The target is a two-component transcriptional regulator of the winged helix family from the Microgenomates group, possibly just one domain of it.

Target sequence: MKRVLIVDDDSDLLKLYKQAFLNASFLVDDVSTIPSAEKLIASKKYDLILLDLLFPSTDTLSTIRFIRNKNTLNSETPILVLTNLETGEKTKKALEYGANECLFKVTQTPGAITKTALRLIGNNHSYTNH

Starting nanobody, numbered sequentially along the chain: QVQLQQSGGGLVQAGGSLRLSCAASGRIPSSSFVGWFRQAPGKEREFVGGILWRDGRTTYADSVRGRFTISRDDAKATVYLQMNSLKPEDTAVYYCATVDLKRASANLPVSGIWGQGTQVTVSS

All structures here are computer models, and every effect on binding is predicted from them rather than measured.

Round 1 tries F33W in the nanobody's CDR1, where the phenylalanine rests against the target's L85, F104 and T107. Predicted binding is weaker, and the starting design remains the parent. The variant cannot be placed reliably on the target, so its contacts are unknown, but tryptophan may be too bulky for this spot.

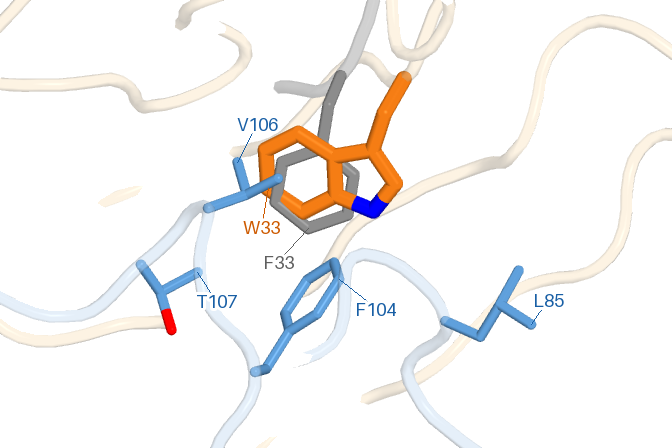
F33W beside the target's L85, F104 and T107, with the old side chain in gray, the new one in orange and target residues in blue. Throughout, dashed lines are the polar contacts of just the one model drawn; only those that persist from model to model count as bonds in the text.

Round 2 combines F33H with two CDR3 swaps, S105D and N107G. The binder's S105 hydrogen-bonds to the target's D10, while its N107 lies against target L13 and hydrogen-bonds to the backbone of K105 and Q108. The modelled interface deteriorates sharply, and no dependable pose emerges. Aspartate could repel D10, and glycine has no side chain to make the asparagine's bonds, but the blame cannot be divided.

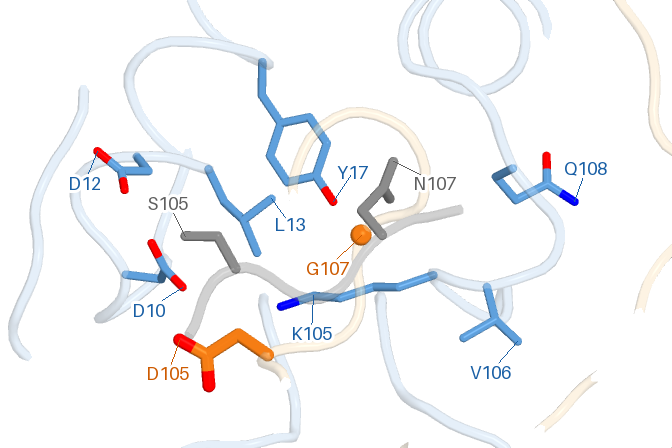
S105D and N107G, with the target's D10, L13, K105 and Q108.

Round 3 brings F33L, L52I and N107V. Alongside the two contact residues already described, this changes L52 in CDR2, which only brushes the target's L85 and E86. The result is weaker predicted binding, again with an uncertain pose. Valine's inability to replace the asparagine's hydrogen bonds is one possible cause.

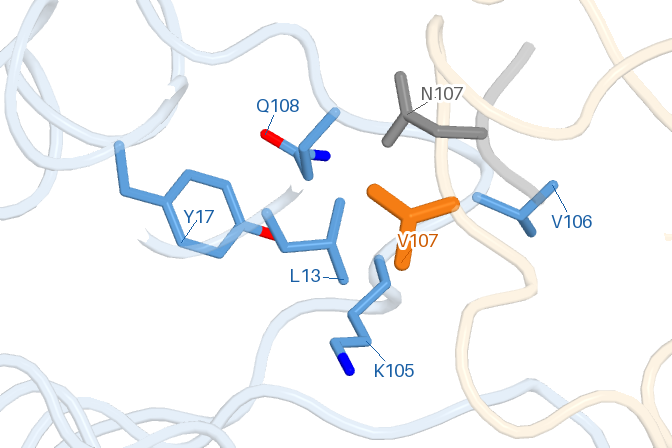
N107V near the target's L13, K105 and Q108.

Round 4 makes just N107D, altering the amide that bonds to the target's backbone at K105 and Q108. Predicted binding is much weaker, and the model settles on no trustworthy arrangement. Aspartate has nearly the same shape as asparagine, which points to chemistry as the likely reason: its side chain cannot donate hydrogen bonds, and it brings a negative charge toward backbone carbonyls.

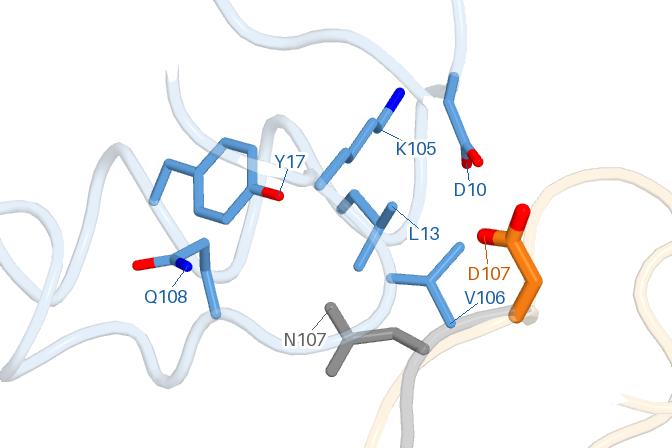
N107D laid onto the earlier design's pose, with the target's L13, K105 and Q108.

Round 5 pairs L52S with A104K. The leucine grazes the target's L85 and E86, and the CDR3 alanine has no consistent contact. The modelled interface improves, making this the new parent. S52 makes no lasting contact, the binder's K104 just reaches the target's D9 and D10, and the binder's R57 loses a hydrogen bond to the L85 backbone. A positive charge near those aspartates may help, though such slight contacts do not really explain the gain.

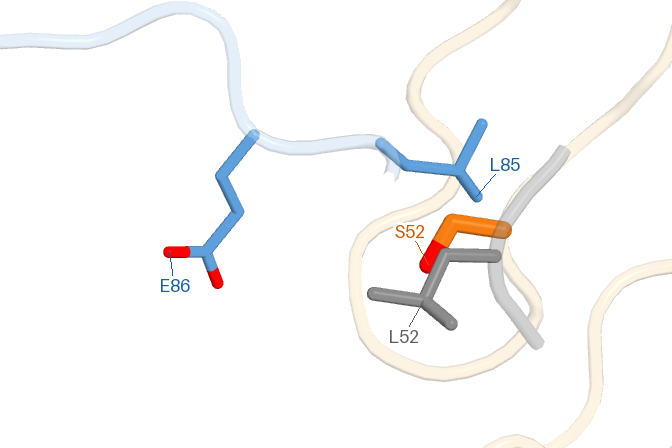
L52S beside the target's L85 and E86.

Round 6 tries S52M, A106Y and V110Y. In the parent, S52 is essentially free of the target, A106 skims target V106, and V110 sits against L16 on a target helix. Predicted binding comes out weaker, so the parent stays. Yet M52 now meets L85 and E86, the tyrosines lie on V106 and L16, and the binder's K104 forms a salt bridge with D9, while its P109 leaves target T107. The added contacts evidently do not ensure a better fit, and the cause is unclear.

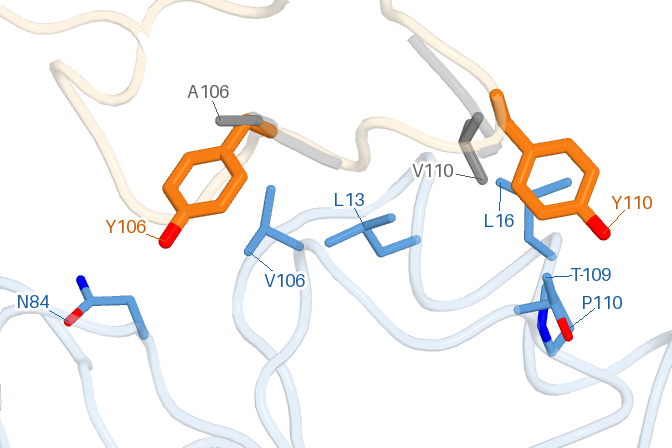
V110Y and A106Y, with the target's L13, L16 and V106.

Round 7 changes that same L16-contacting valine on its own, with V110L. Predicted binding is stronger, and the swap is carried forward. The leucine rests on the target's D12 and L13, although the binder's P109 again loses touch with T107. A longer aliphatic side chain probably reaches this part of the helix more easily in the current loop.

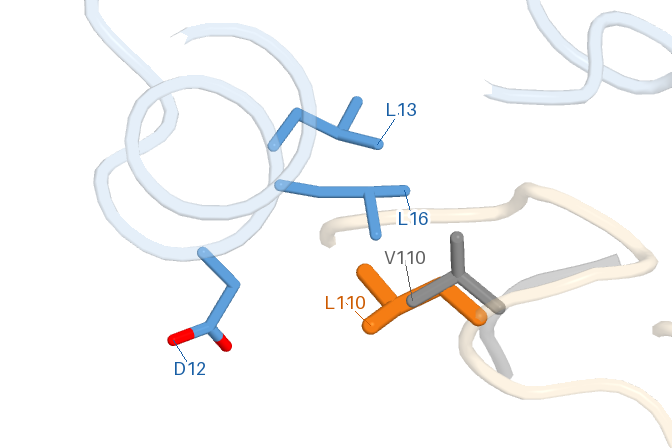
V110L against the target's D12, L13 and L16.

Round 8 makes three CDR3 swaps: L101V, S105G and L108Y. Both leucines lean on the target's V106, L108 also bonds to it backbone to backbone, and S105 holds target D10. The modelled interface deteriorates badly. The binder shifts, V101 and G105 make only glancing contacts, and Y108 touches V106 without the backbone bond. The binder's N107 also loses its bonds to K105 and Q108. This suggests that the loop's hydrogen bonds depend on one another, though no single swap can be blamed.

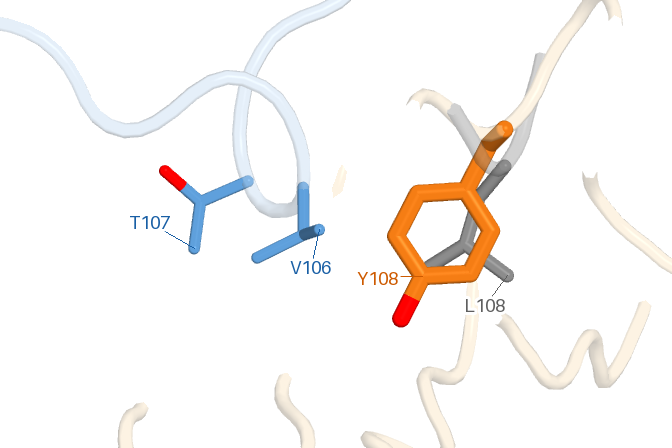
L108Y with the target's V106 and T107.

Round 9 introduces W53L, L108F and P109I. W53 in CDR2 has no regular contact, L108 is the residue paired with target V106, and P109 rests on target T109. This time the modelled interface improves, and all three swaps enter the parent. F108 keeps the backbone bond and covers both V106 and T107, I109 adds target L16, and L53 stays clear of the target. The binder's N107 gains a bond to the V106 backbone, while its F33 loses T107. Fuller hydrophobic packing around intact hydrogen bonds is a plausible explanation, with the credit belonging to the set.

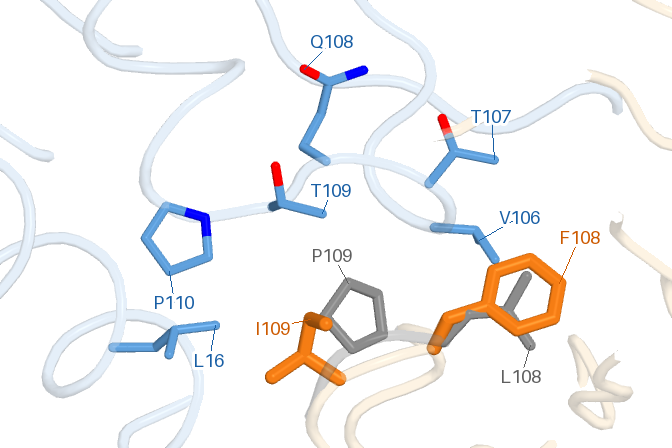
P109I and L108F, with the target's L16, V106, T107 and T109.

Round 10 tests N107F, I109G and L110S. The asparagine now bonds to the target's backbone at K105, V106 and Q108, I109 contacts L16 and T109, and L110 spans D12, L13 and L16. Predicted binding is far weaker. In a shifted pose, F107 merely lies on target V106, G109 hardly meets the helix, and S110 hydrogen-bonds to D12. Some new contacts appear elsewhere, but the binder's L101 leaves V106 and its F33 leaves F104. Removing a polar anchor and hydrophobic packing together probably unseats the loop.

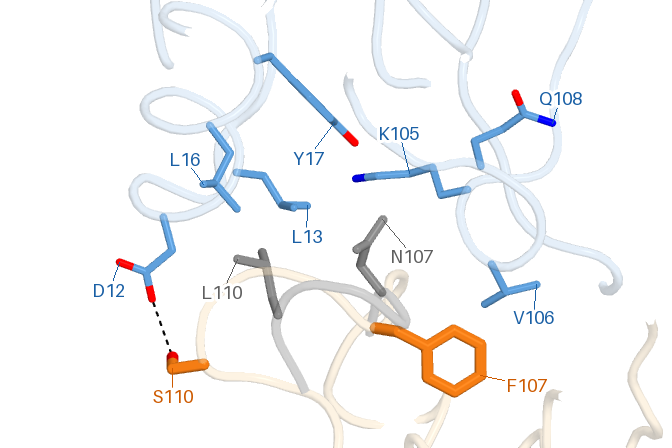
N107F and L110S, with the target's D12, L13, L16 and K105.

Round 11 combines L101V, S105P and N107W, replacing residues that touch the target's V106, its D10 and its backbone around K105, respectively. Here the modelled interface deteriorates severely, leaving no reliable pose to inspect. Proline lacks both the hydroxyl and the backbone NH of serine, and tryptophan is much larger than asparagine, so either could disrupt the loop.

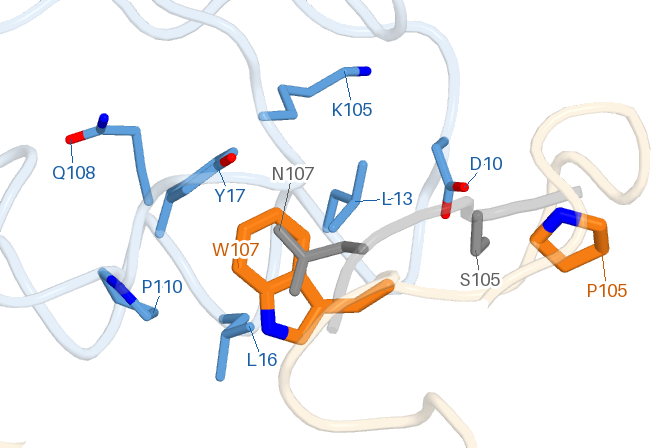
N107W and S105P, with the target's D10, L13, K105 and Q108.

Round 12 tries N107L alone, at the position that both touches target L13 and bonds to the target's backbone. The model predicts weaker binding. Leucine does nestle against L13, Y17 and K105, but the hydrogen bonds are gone and the binder's L110 loses L13. As with aspartate, a similar size seems insufficient without the amide.

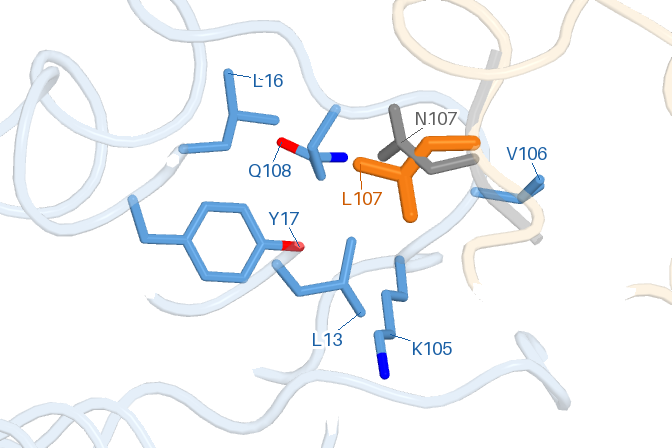
N107L among the target's L13, Y17 and K105.

Round 13 pairs F33V with S52D. F33 now contacts the target's L85 and F104, and S52 lightly touches L85. Predicted binding is about the same, and the parent is kept. V33 retains only F104, and D52 has no stable contact. Position 33 therefore seems able to take a smaller side chain in this design, even though enlarging it to tryptophan was unfavorable earlier.

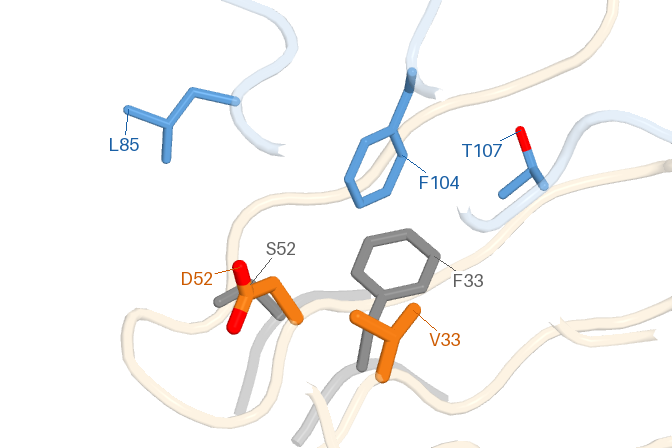
F33V and S52D, with the target's L85, F104 and T107.

Round 14 makes R54K and L110V. The CDR2 arginine is only just in reach of target E86, and the leucine covers D12, L13 and L16. The modelled interface holds roughly level, and neither swap is adopted. K54 has no persistent contact, while V110 touches the same helix residues as leucine. Leucine's advantage in round 7 may have depended on its neighbors, which have since changed.

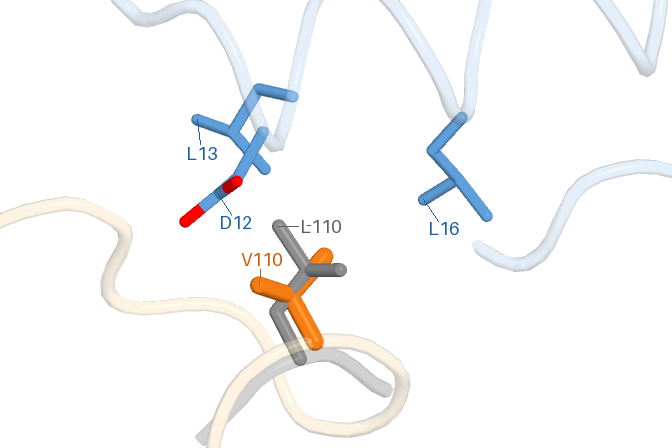
L110V against the target's D12, L13 and L16.

Round 15 tests S105R, replacing the serine that bonds to target D10 through both backbone and side chain. Predicted binding turns out weaker. The arginine forms a salt bridge with target D12 instead, and the binder's R57 regains its bond to the L85 backbone, but the D10 bonds disappear. A short, close attachment to D10 apparently serves better than a flexible charge pair nearby.

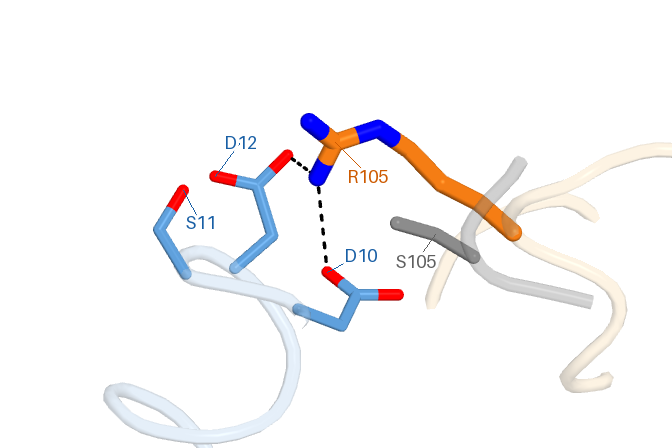
S105R with the target's D10, S11 and D12.

Round 16 takes R54K by itself, changing the arginine that grazes target E86. There is no appreciable change in predicted binding, so the parent stands. The lysine does form a salt bridge with E86, but at the edge of the interface such a pair may gain little over contact with water.

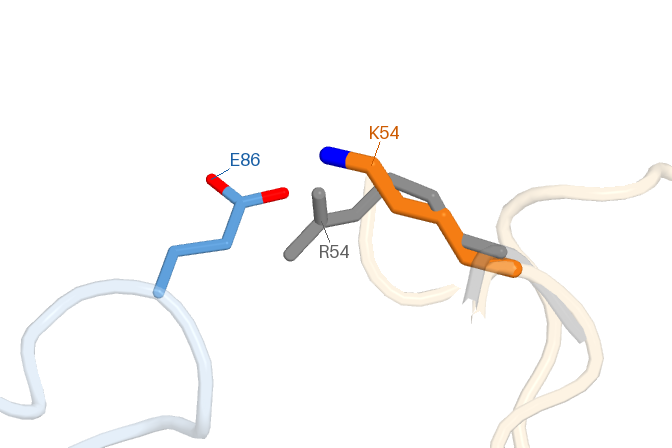
R54K and the target's E86.

Round 17 brings S105K, F108M and L110S. In the parent, these positions hold the target's D10, its V106 and T107, and its helix from D12 to L16. The modelled interface deteriorates greatly. The new lysine bonds to the D9 backbone and lies against D10, M108 touches V106 without the backbone bond, and S110 makes only faint contact. The binder's N107 also loses its bonds to V106 and Q108. As in round 8, changes on both sides of the asparagine appear to loosen its hold.

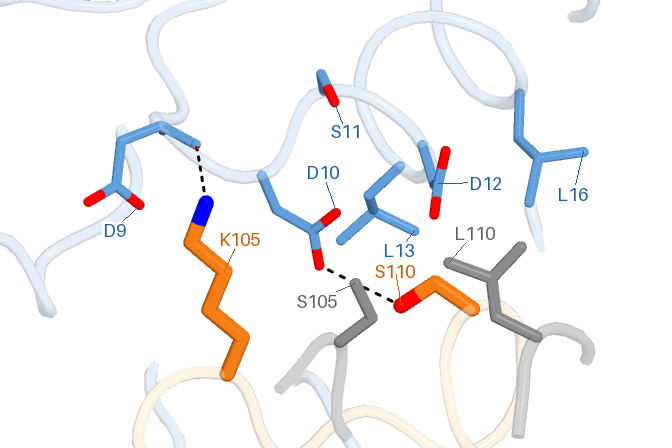
S105K and L110S, with the target's D9, D10, D12, L13 and L16.

The best design overall is the parent from round 9, carrying L52S, W53L, A104K, L108F, P109I and V110L. Its predicted binding is much stronger than that of the starting nanobody, though confidence in the modelled interface is only moderate.

Final sequence: QVQLQQSGGGLVQAGGSLRLSCAASGRIPSSSFVGWFRQAPGKEREFVGGISLRDGRTTYADSVRGRFTISRDDAKATVYLQMNSLKPEDTAVYYCATVDLKRKSANFILSGIWGQGTQVTVSS

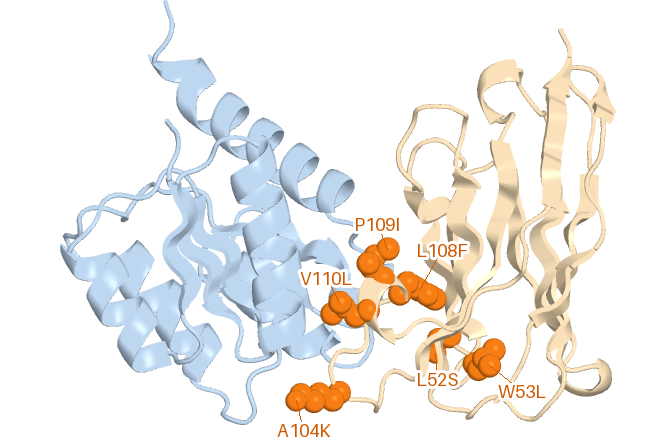
The final complex, with the target in pale blue, the binder in pale orange and the side chains that differ from the start as orange spheres.

For this target, the predictions favor a CDR3 that is fixed by hydrogen bonds and surrounded by hydrophobic packing. The clearest preferences are asparagine at binder position 107, bonding to the target's backbone at K105, V106 and Q108, and serine at 105, bonding to D10. Every variant that replaces either has weaker predicted binding, including single swaps at each.

Around those anchors, the models favor nonpolar side chains. The binder's L101 and F108 cover target V106, with F108 keeping its backbone bond and reaching T107. I109 contacts target L16 and T109, and leucine or valine at 110 lies along D12, L13 and L16. Outside CDR3, binder position 33 meets target F104 and appears to tolerate valine as well as phenylalanine. In the framework, F47 rests on target T107 and E44 bonds to the G111 backbone, though neither was varied. CDR2 makes little direct contact.

The predictions argue against aspartate or hydrophobic replacements at binder position 107, arginine at 105 and tryptophan at 33. Serine at 110 is also suspect, although it was only tried alongside other swaps. Above all, they discourage trading the loop's close hydrogen bonds for extra packing or a nearby salt bridge.